Swapping side chains on a minibinder for a MAGI2 PDZ domain

A PDZ domain poses two chemical problems at once. Its groove, between a strand and a helix, holds a chain end through backbone hydrogen bonds and a greasy pocket, while the rim mixes exposed hydrophobic side chains with charged ones, and a folded binder has to suit both. The target here was a PDZ domain of human membrane-associated guanylate kinase, WW and PDZ domain-containing protein 2 (MAGI2). All structures and effects on binding described here came from computer prediction, with none measured at the bench.

Target sequence: DVHLRRMESGFGFRILGGDEPGQPILIGAVIAMGSADRDGRLHPGDELVYVDGIPVAGKTHRYVIDLMHHAARNGQVNLTVRR

Starting binder sequence: PSLEELEEAAYARLRKAFPDEGLEEGWRKLEEARRRGDDEEANRYAERILRRLAREHPEARREIRRIQV

The predicted pose of the binder on its target:
């Protein structure tokens, strides 16, 4: 698991994909000096499979973004990626 | 689609949805950096553009938050 604390600028990465059924949810750019960059474990192209223990494989982009916005209100997030 | 194609689609959507003549040079620089495969430079231009979009176009913040968390 990758645990990130939210900075004022967010968690510091992009989420792409999930626009059609079966399309994976992918980590995009990791923003320099952001939480994800400082942690160092997320890399562009990683597939996101859990957000705070909730499976996201096969889910839509919107579903995942909604989970991330909820996590942002909590100030932290736990992510599971593969590859 | 590849990660590169997904990123390009995201940038194209923002550029089209929030036209700003002052950003056109930035969008062109981003395109050029991506064409050269210079990911670091491309990311720097993208961040500069997104910061300006969020500042100058408050309605763009929702669209940016759909891809950047």
């Amino acid at each position: 698991d990758v645990h990130l604390r939210r900075m004022e600028s967010g968690f510091g990465f992009r989420i792409l994909g999930g626009d059609e059924p079966g399309q994976p949810i992918l980590i995009g750019a990791v923003i320099a000096m952001g939480s994800a960059d400082r942690d160092g474990r997320l890399h562009p192209g990683d597939e996101l499979v859990y957000v705070d223990g909730i499976p996201v494989a096969g889910k839509t982009h919107r579903y995942v973004i909604d989970l991330m916005h909820h996590a942002a209100r909590n100030g932290q997030v736990n992510l599971t990626v593969r590859r | 689609p590849s990660l590169e194609e997904l990123e390009e689609a995201a940038y194209a959507r923002l550029r089209k949805a929030f036209p700003d003549e002052g950003l056109e040079e930035g969008w062109r620089k981003l395109e050029e950096a991506r064409r050269r495969g210079d990911d670091e430079e491309a990311n720097r231009y993208a961040e500069r553009i997104l910061r300006r979009l969020a500042r100058e176009h408050p309605e763009a913040r929702r669209e940016i938050r759909r891809i950047q968390v």

The starting design, a helical protein of 69 residues, laid its C-terminal end in the groove. Binder I67 paired its backbone with target I15, and binder V69 did so with target F11, G12 and F13. The binder's first helix covered target L16, and its Y11, E47 and Q68 converged on target R14. Each variant carried one swap in the binder and was compared with the parent, the best design up to that point.

Against the target, R65->F made for a worse predicted binder. In the binder's fourth helix, R65 had hydrogen bonded through its backbone to target H69. The phenylalanine lay against target I65, M68 and H69, but that bond disappeared, as did the one from binder V69 to target G12. The added hydrophobic contact apparently did not pay for a less well seated tail.

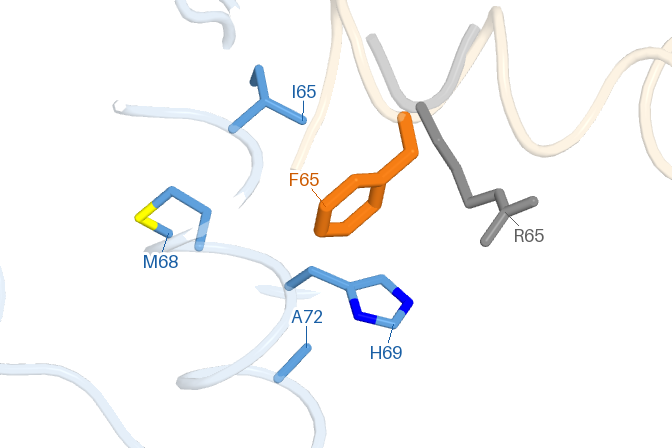
R65->F beside target I65, M68, H69 and A72, with the old side chain gray, the new one orange and target residues blue. Here and below, any dashes link polar atoms that lie close in one sampled model; only those that persist from model to model count as bonds in the text.

What Q68->Y produced was far weaker predicted binding. The binder's penultimate glutamine had hydrogen bonded to target R14 and rested against both R14 and I31. With tyrosine, the model could not place the binder reliably, so any clash from the bulky ring remained conjecture.

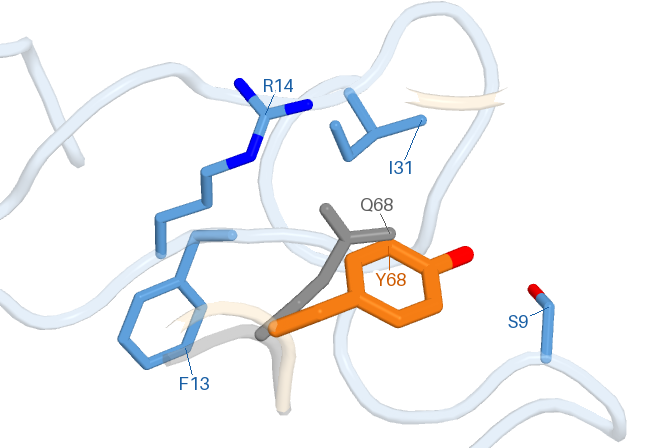
Q68->Y with target S9, F13, R14 and I31.

The V69->I variant was predicted to lose affinity. The terminal valine had nestled among target F13, I15 and M68. Isoleucine kept the backbone bonds, but traded its side-chain contact with target F13 for contacts with F11 and I65. One extra carbon seemed to fit this pocket less well.

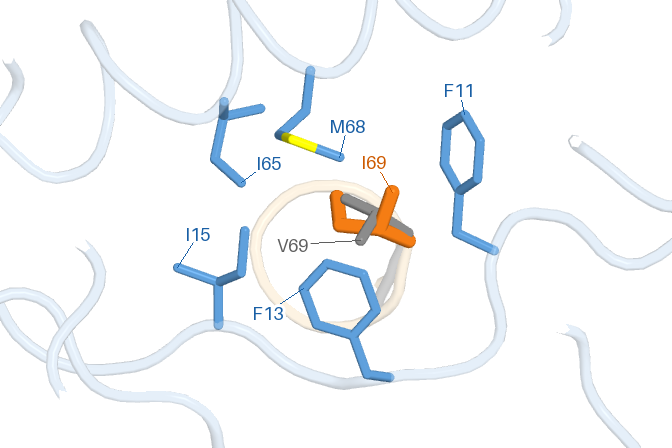
V69->I among target F11, F13, I15, I65 and M68.

A46->Q made for a much worse binder in the model. This position in the binder's third helix only grazed target R14, as either residue. Contacts were even gained elsewhere, including a salt bridge from binder E7 to target R14, so the interface offered no clear explanation.

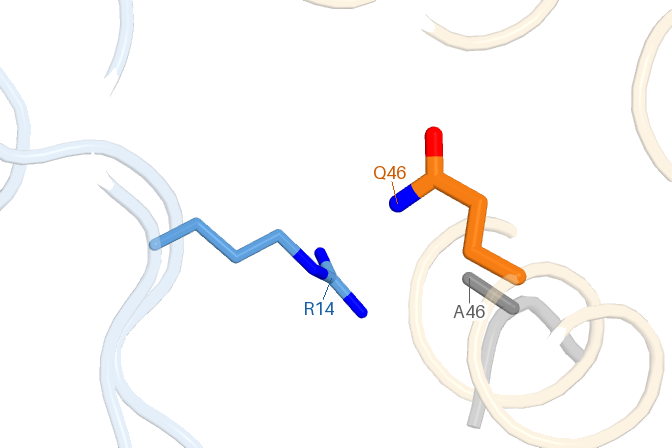
A46->Q near target R14.

What came of Q68->M was far weaker computed binding. Methionine merely brushed target F13 and R14, giving up the glutamine's hydrogen bond and its contact with target I31. Similar length without the polar amide was evidently no substitute.

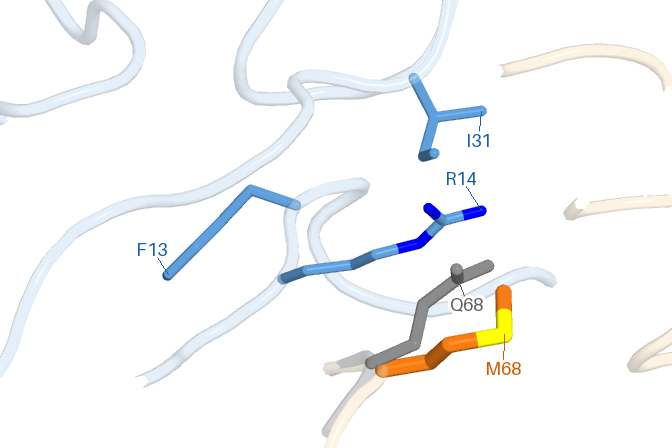
Q68->M with target F13, R14 and I31.

The R65->Q variant was expected to lose affinity. Glutamine hardly reached target I65 and H69, and the backbone bond to H69 was lost, as with phenylalanine. Arginine may have helped hold this stretch of binder backbone in position.

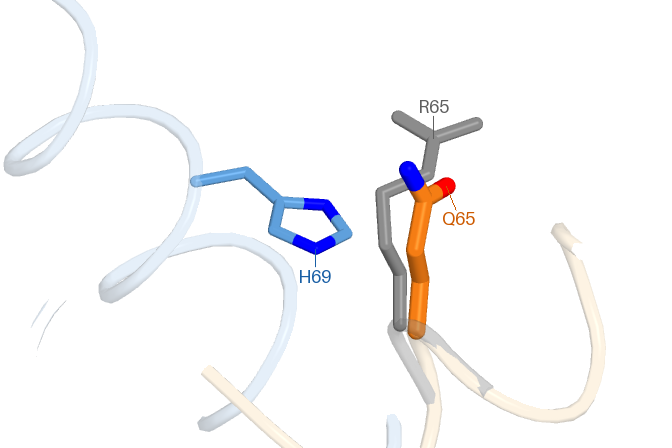
R65->Q near target H69.

Against the target, E47->Q made for a better predicted binder, and it became the parent. In the binder's third helix, the salt bridge to target R14 turned into a hydrogen bond from a neutral amide, while contact with target I31 remained. Binder E7 also gained a hydrogen bond to the backbone of target A29. An amide costs less to strip of water than a carboxylate, which may have suited a spot beside hydrophobic I31.

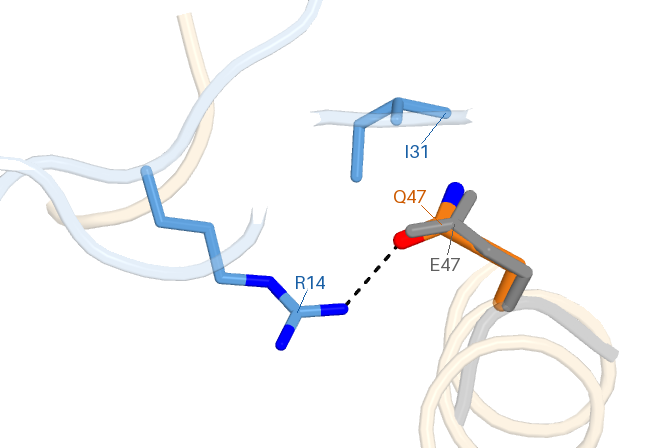
E47->Q with target R14 and I31.

What A46->S produced was weaker modelled binding. Where alanine had scarcely met target R14, serine hydrogen bonded to it, but neighboring binder Q47 lost its own bond to that arginine. Both replacements for A46 were larger and more polar, and alanine may simply have fitted its helix better.

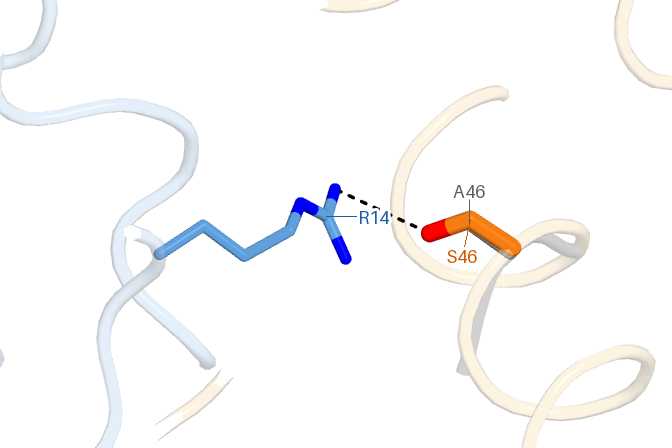
A46->S near target R14.

The L6->K variant suffered a large predicted loss of affinity. In the binder's first helix, leucine had covered target L16 and G17, whereas lysine reached only L16. Around target R14, binder N43 gained a hydrogen bond and Q47 lost one. A flexible, charged chain was probably a poor cover for this flat patch.

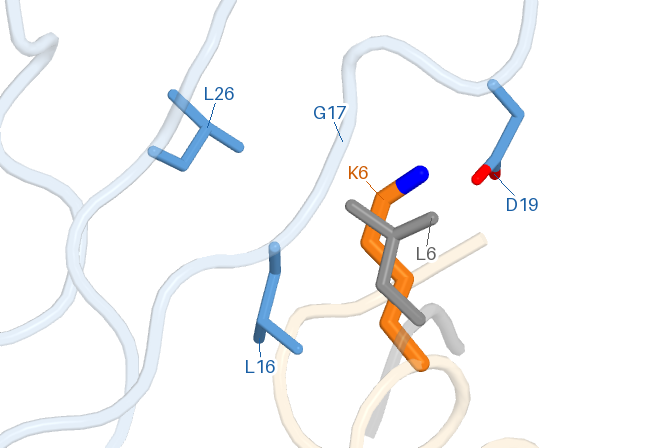
L6->K with target L16, G17, D19 and L26.

Q68->A made for a worse computed binder. Alanine was too short to bond with target R14 or reach I31, and binder E7 lost its bond to target A29. The penalty was smaller than those of tyrosine and methionine on the earlier parent, suggesting that ill-suited bulk cost more than an empty space.

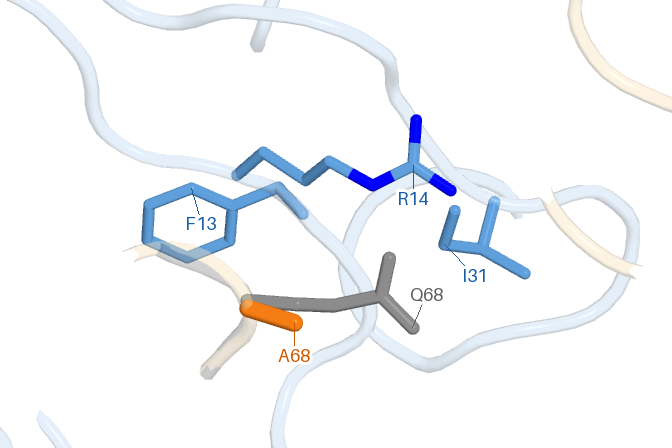
Q68->A with target F13, R14 and I31.

The result of L30->F was far weaker predicted binding. Neither residue, in the binder's second helix, made lasting contact with the target, yet binder Q47 lost its bond to target R14. The larger ring may have disturbed the binder's own packing, though the interface contacts could not show this.

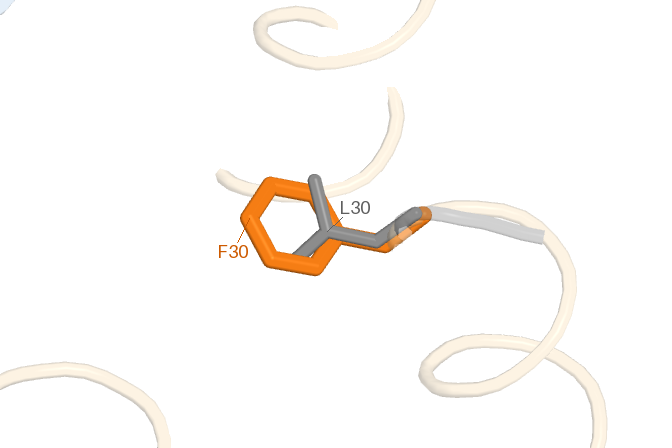
L30->F, with no target residue near enough to be drawn.

The I67->T variant was predicted to keep roughly the parent's affinity, and the parent was retained. Threonine preserved the backbone pairing with target I15, touched target L16 and hydrogen bonded to target R14, while binder Y11, Q47 and Q68 all lost their bonds to that arginine. The partners of R14 could apparently be reshuffled at little net cost.

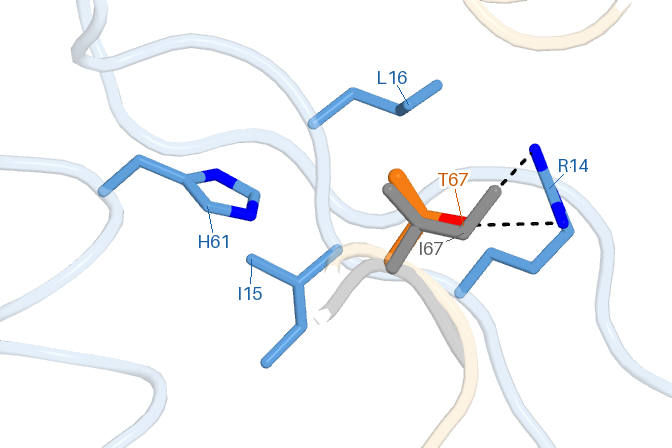
I67->T with target R14, I15, L16 and H61.

Against the target, I67->Y made for an essentially unchanged binder in the model, and it was not carried forward. The ring leaned on target H61, and the pairing with target I15 again survived. Since two such different side chains were tolerated, this position seemed to contribute mainly through its backbone.

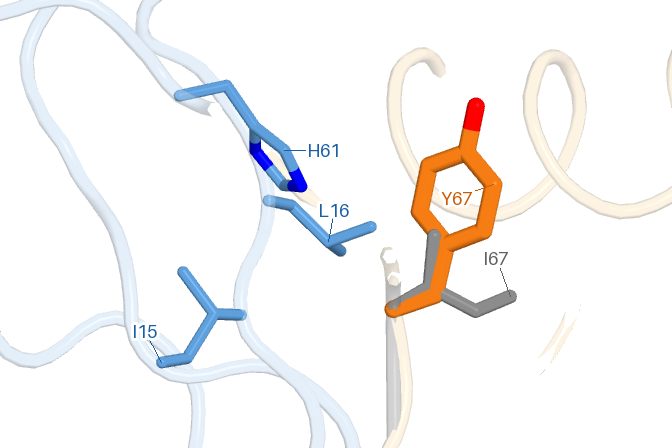
I67->Y with target I15, L16 and H61.

What E7->L produced was much weaker predicted binding. In the binder's first helix, glutamate had lain against target L16 and hydrogen bonded to the backbone of target A29. Leucine kept the first contact but could not make the second. Glutamate's negative charge near target R14 may also have been missed.

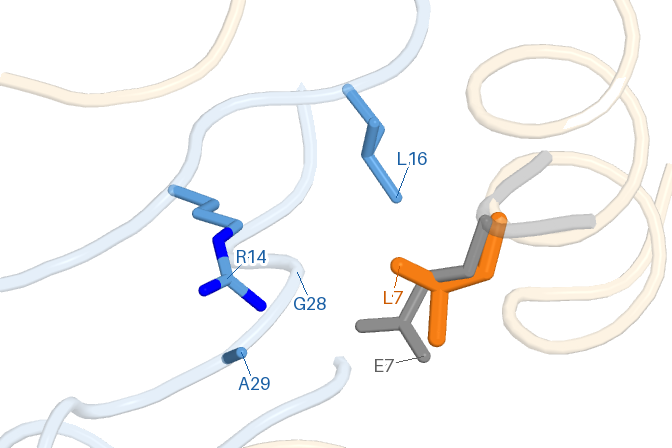
E7->L with target R14, L16, G28 and A29.

The Q68->Y variant, made this time on the parent carrying Q47, was predicted to lose a great deal of affinity. The glutamine's contacts with target R14 and I31 again gave way to a complex too uncertain to interpret.

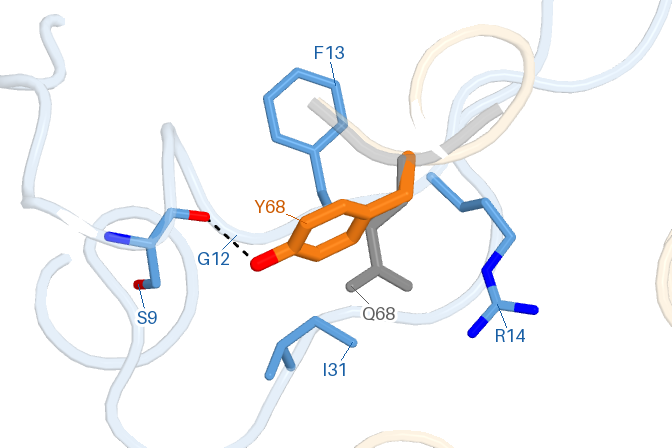
Q68->Y with target S9, G12, F13, R14 and I31.

A10->Q made for a better predicted binder, and it became the new parent. Alanine, in the binder's first helix, had only skimmed target L16. Glutamine lay along that leucine and hydrogen bonded to the backbone of target I15, plausibly filling a gap while satisfying a polar group on the strand. Binder L3 gained contact with target G45, and the gain in predicted binding came despite binder E7 losing its bond to target A29.

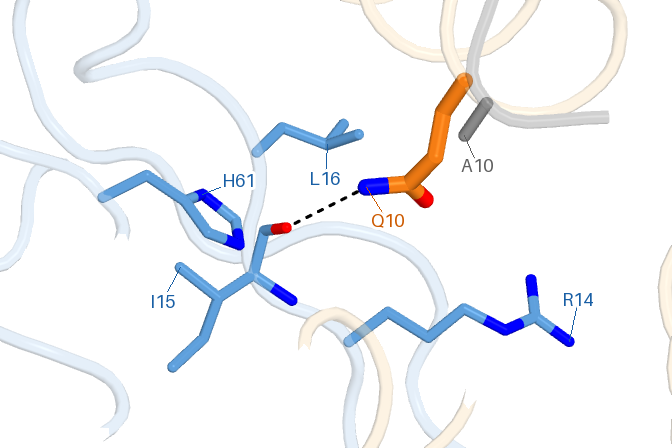
A10->Q with target R14, I15, L16 and H61.

What L6->I yielded was far weaker computed binding. Isoleucine still touched target L16, but met Q23 in place of G17. Lysine had also lost target G17, which suggested that leucine's shape mattered and hydrophobicity alone was not enough.

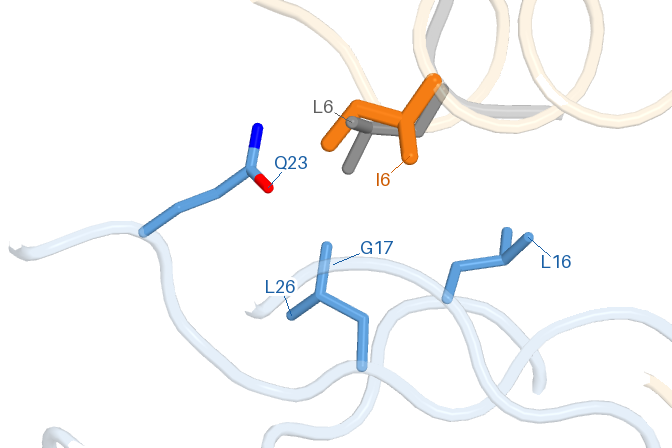
L6->I with target L16, G17, Q23 and L26.

The R13->H variant was expected to keep about the parent's affinity, and it was not adopted. Arginine, in the binder's first helix, had formed a salt bridge with target D19, while histidine made no persistent target contact. Binder E7 gained a salt bridge to target R14, so either the lost pair was worth little or the new one offset it.

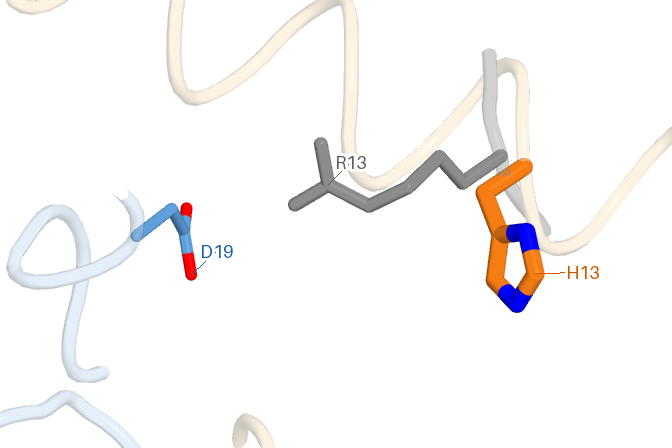
R13->H near target D19.

The best design overall carried A10->Q/E47->Q. It was predicted to bind far better than the starting design, with a confidently modelled interface.

Final binder sequence: PSLEELEEAQYARLRKAFPDEGLEEGWRKLEEARRRGDDEEANRYAQRILRRLAREHPEARREIRRIQV

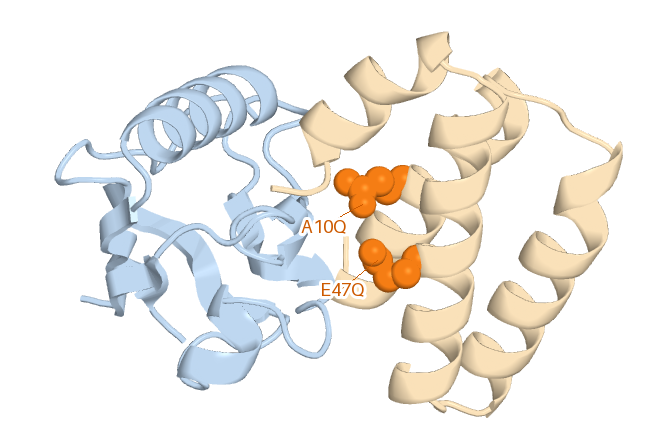
The whole final complex, with the target pale blue, the binder pale orange and the side chains that differ from the start as orange spheres.

Taken together, the predictions favored a binder tail paired with the target's backbone from F11 to I15, ending in V69 against target F13, I15 and M68. They preferred glutamine at binder position 68, beside target R14 and I31, and arginine at 65, near target H69, while position 67 accepted varied side chains. On the rim, they favored leucine at binder position 6 over target L16 and G17, glutamate at 7, a glutamine at 10 reaching the backbone of target I15, and neutral glutamine over glutamate at 47, against target R14 and I31.

The changes to avoid, by these predictions, were a larger terminal residue, bulky or greasy replacements for binder Q68, reshaping or charging L6, making E7 hydrophobic, and enlarging A46 or L30. New contacts alone did not ensure better predicted binding: both swaps that helped placed a neutral amide where it could hydrogen bond to the target while resting on a hydrophobic neighbor.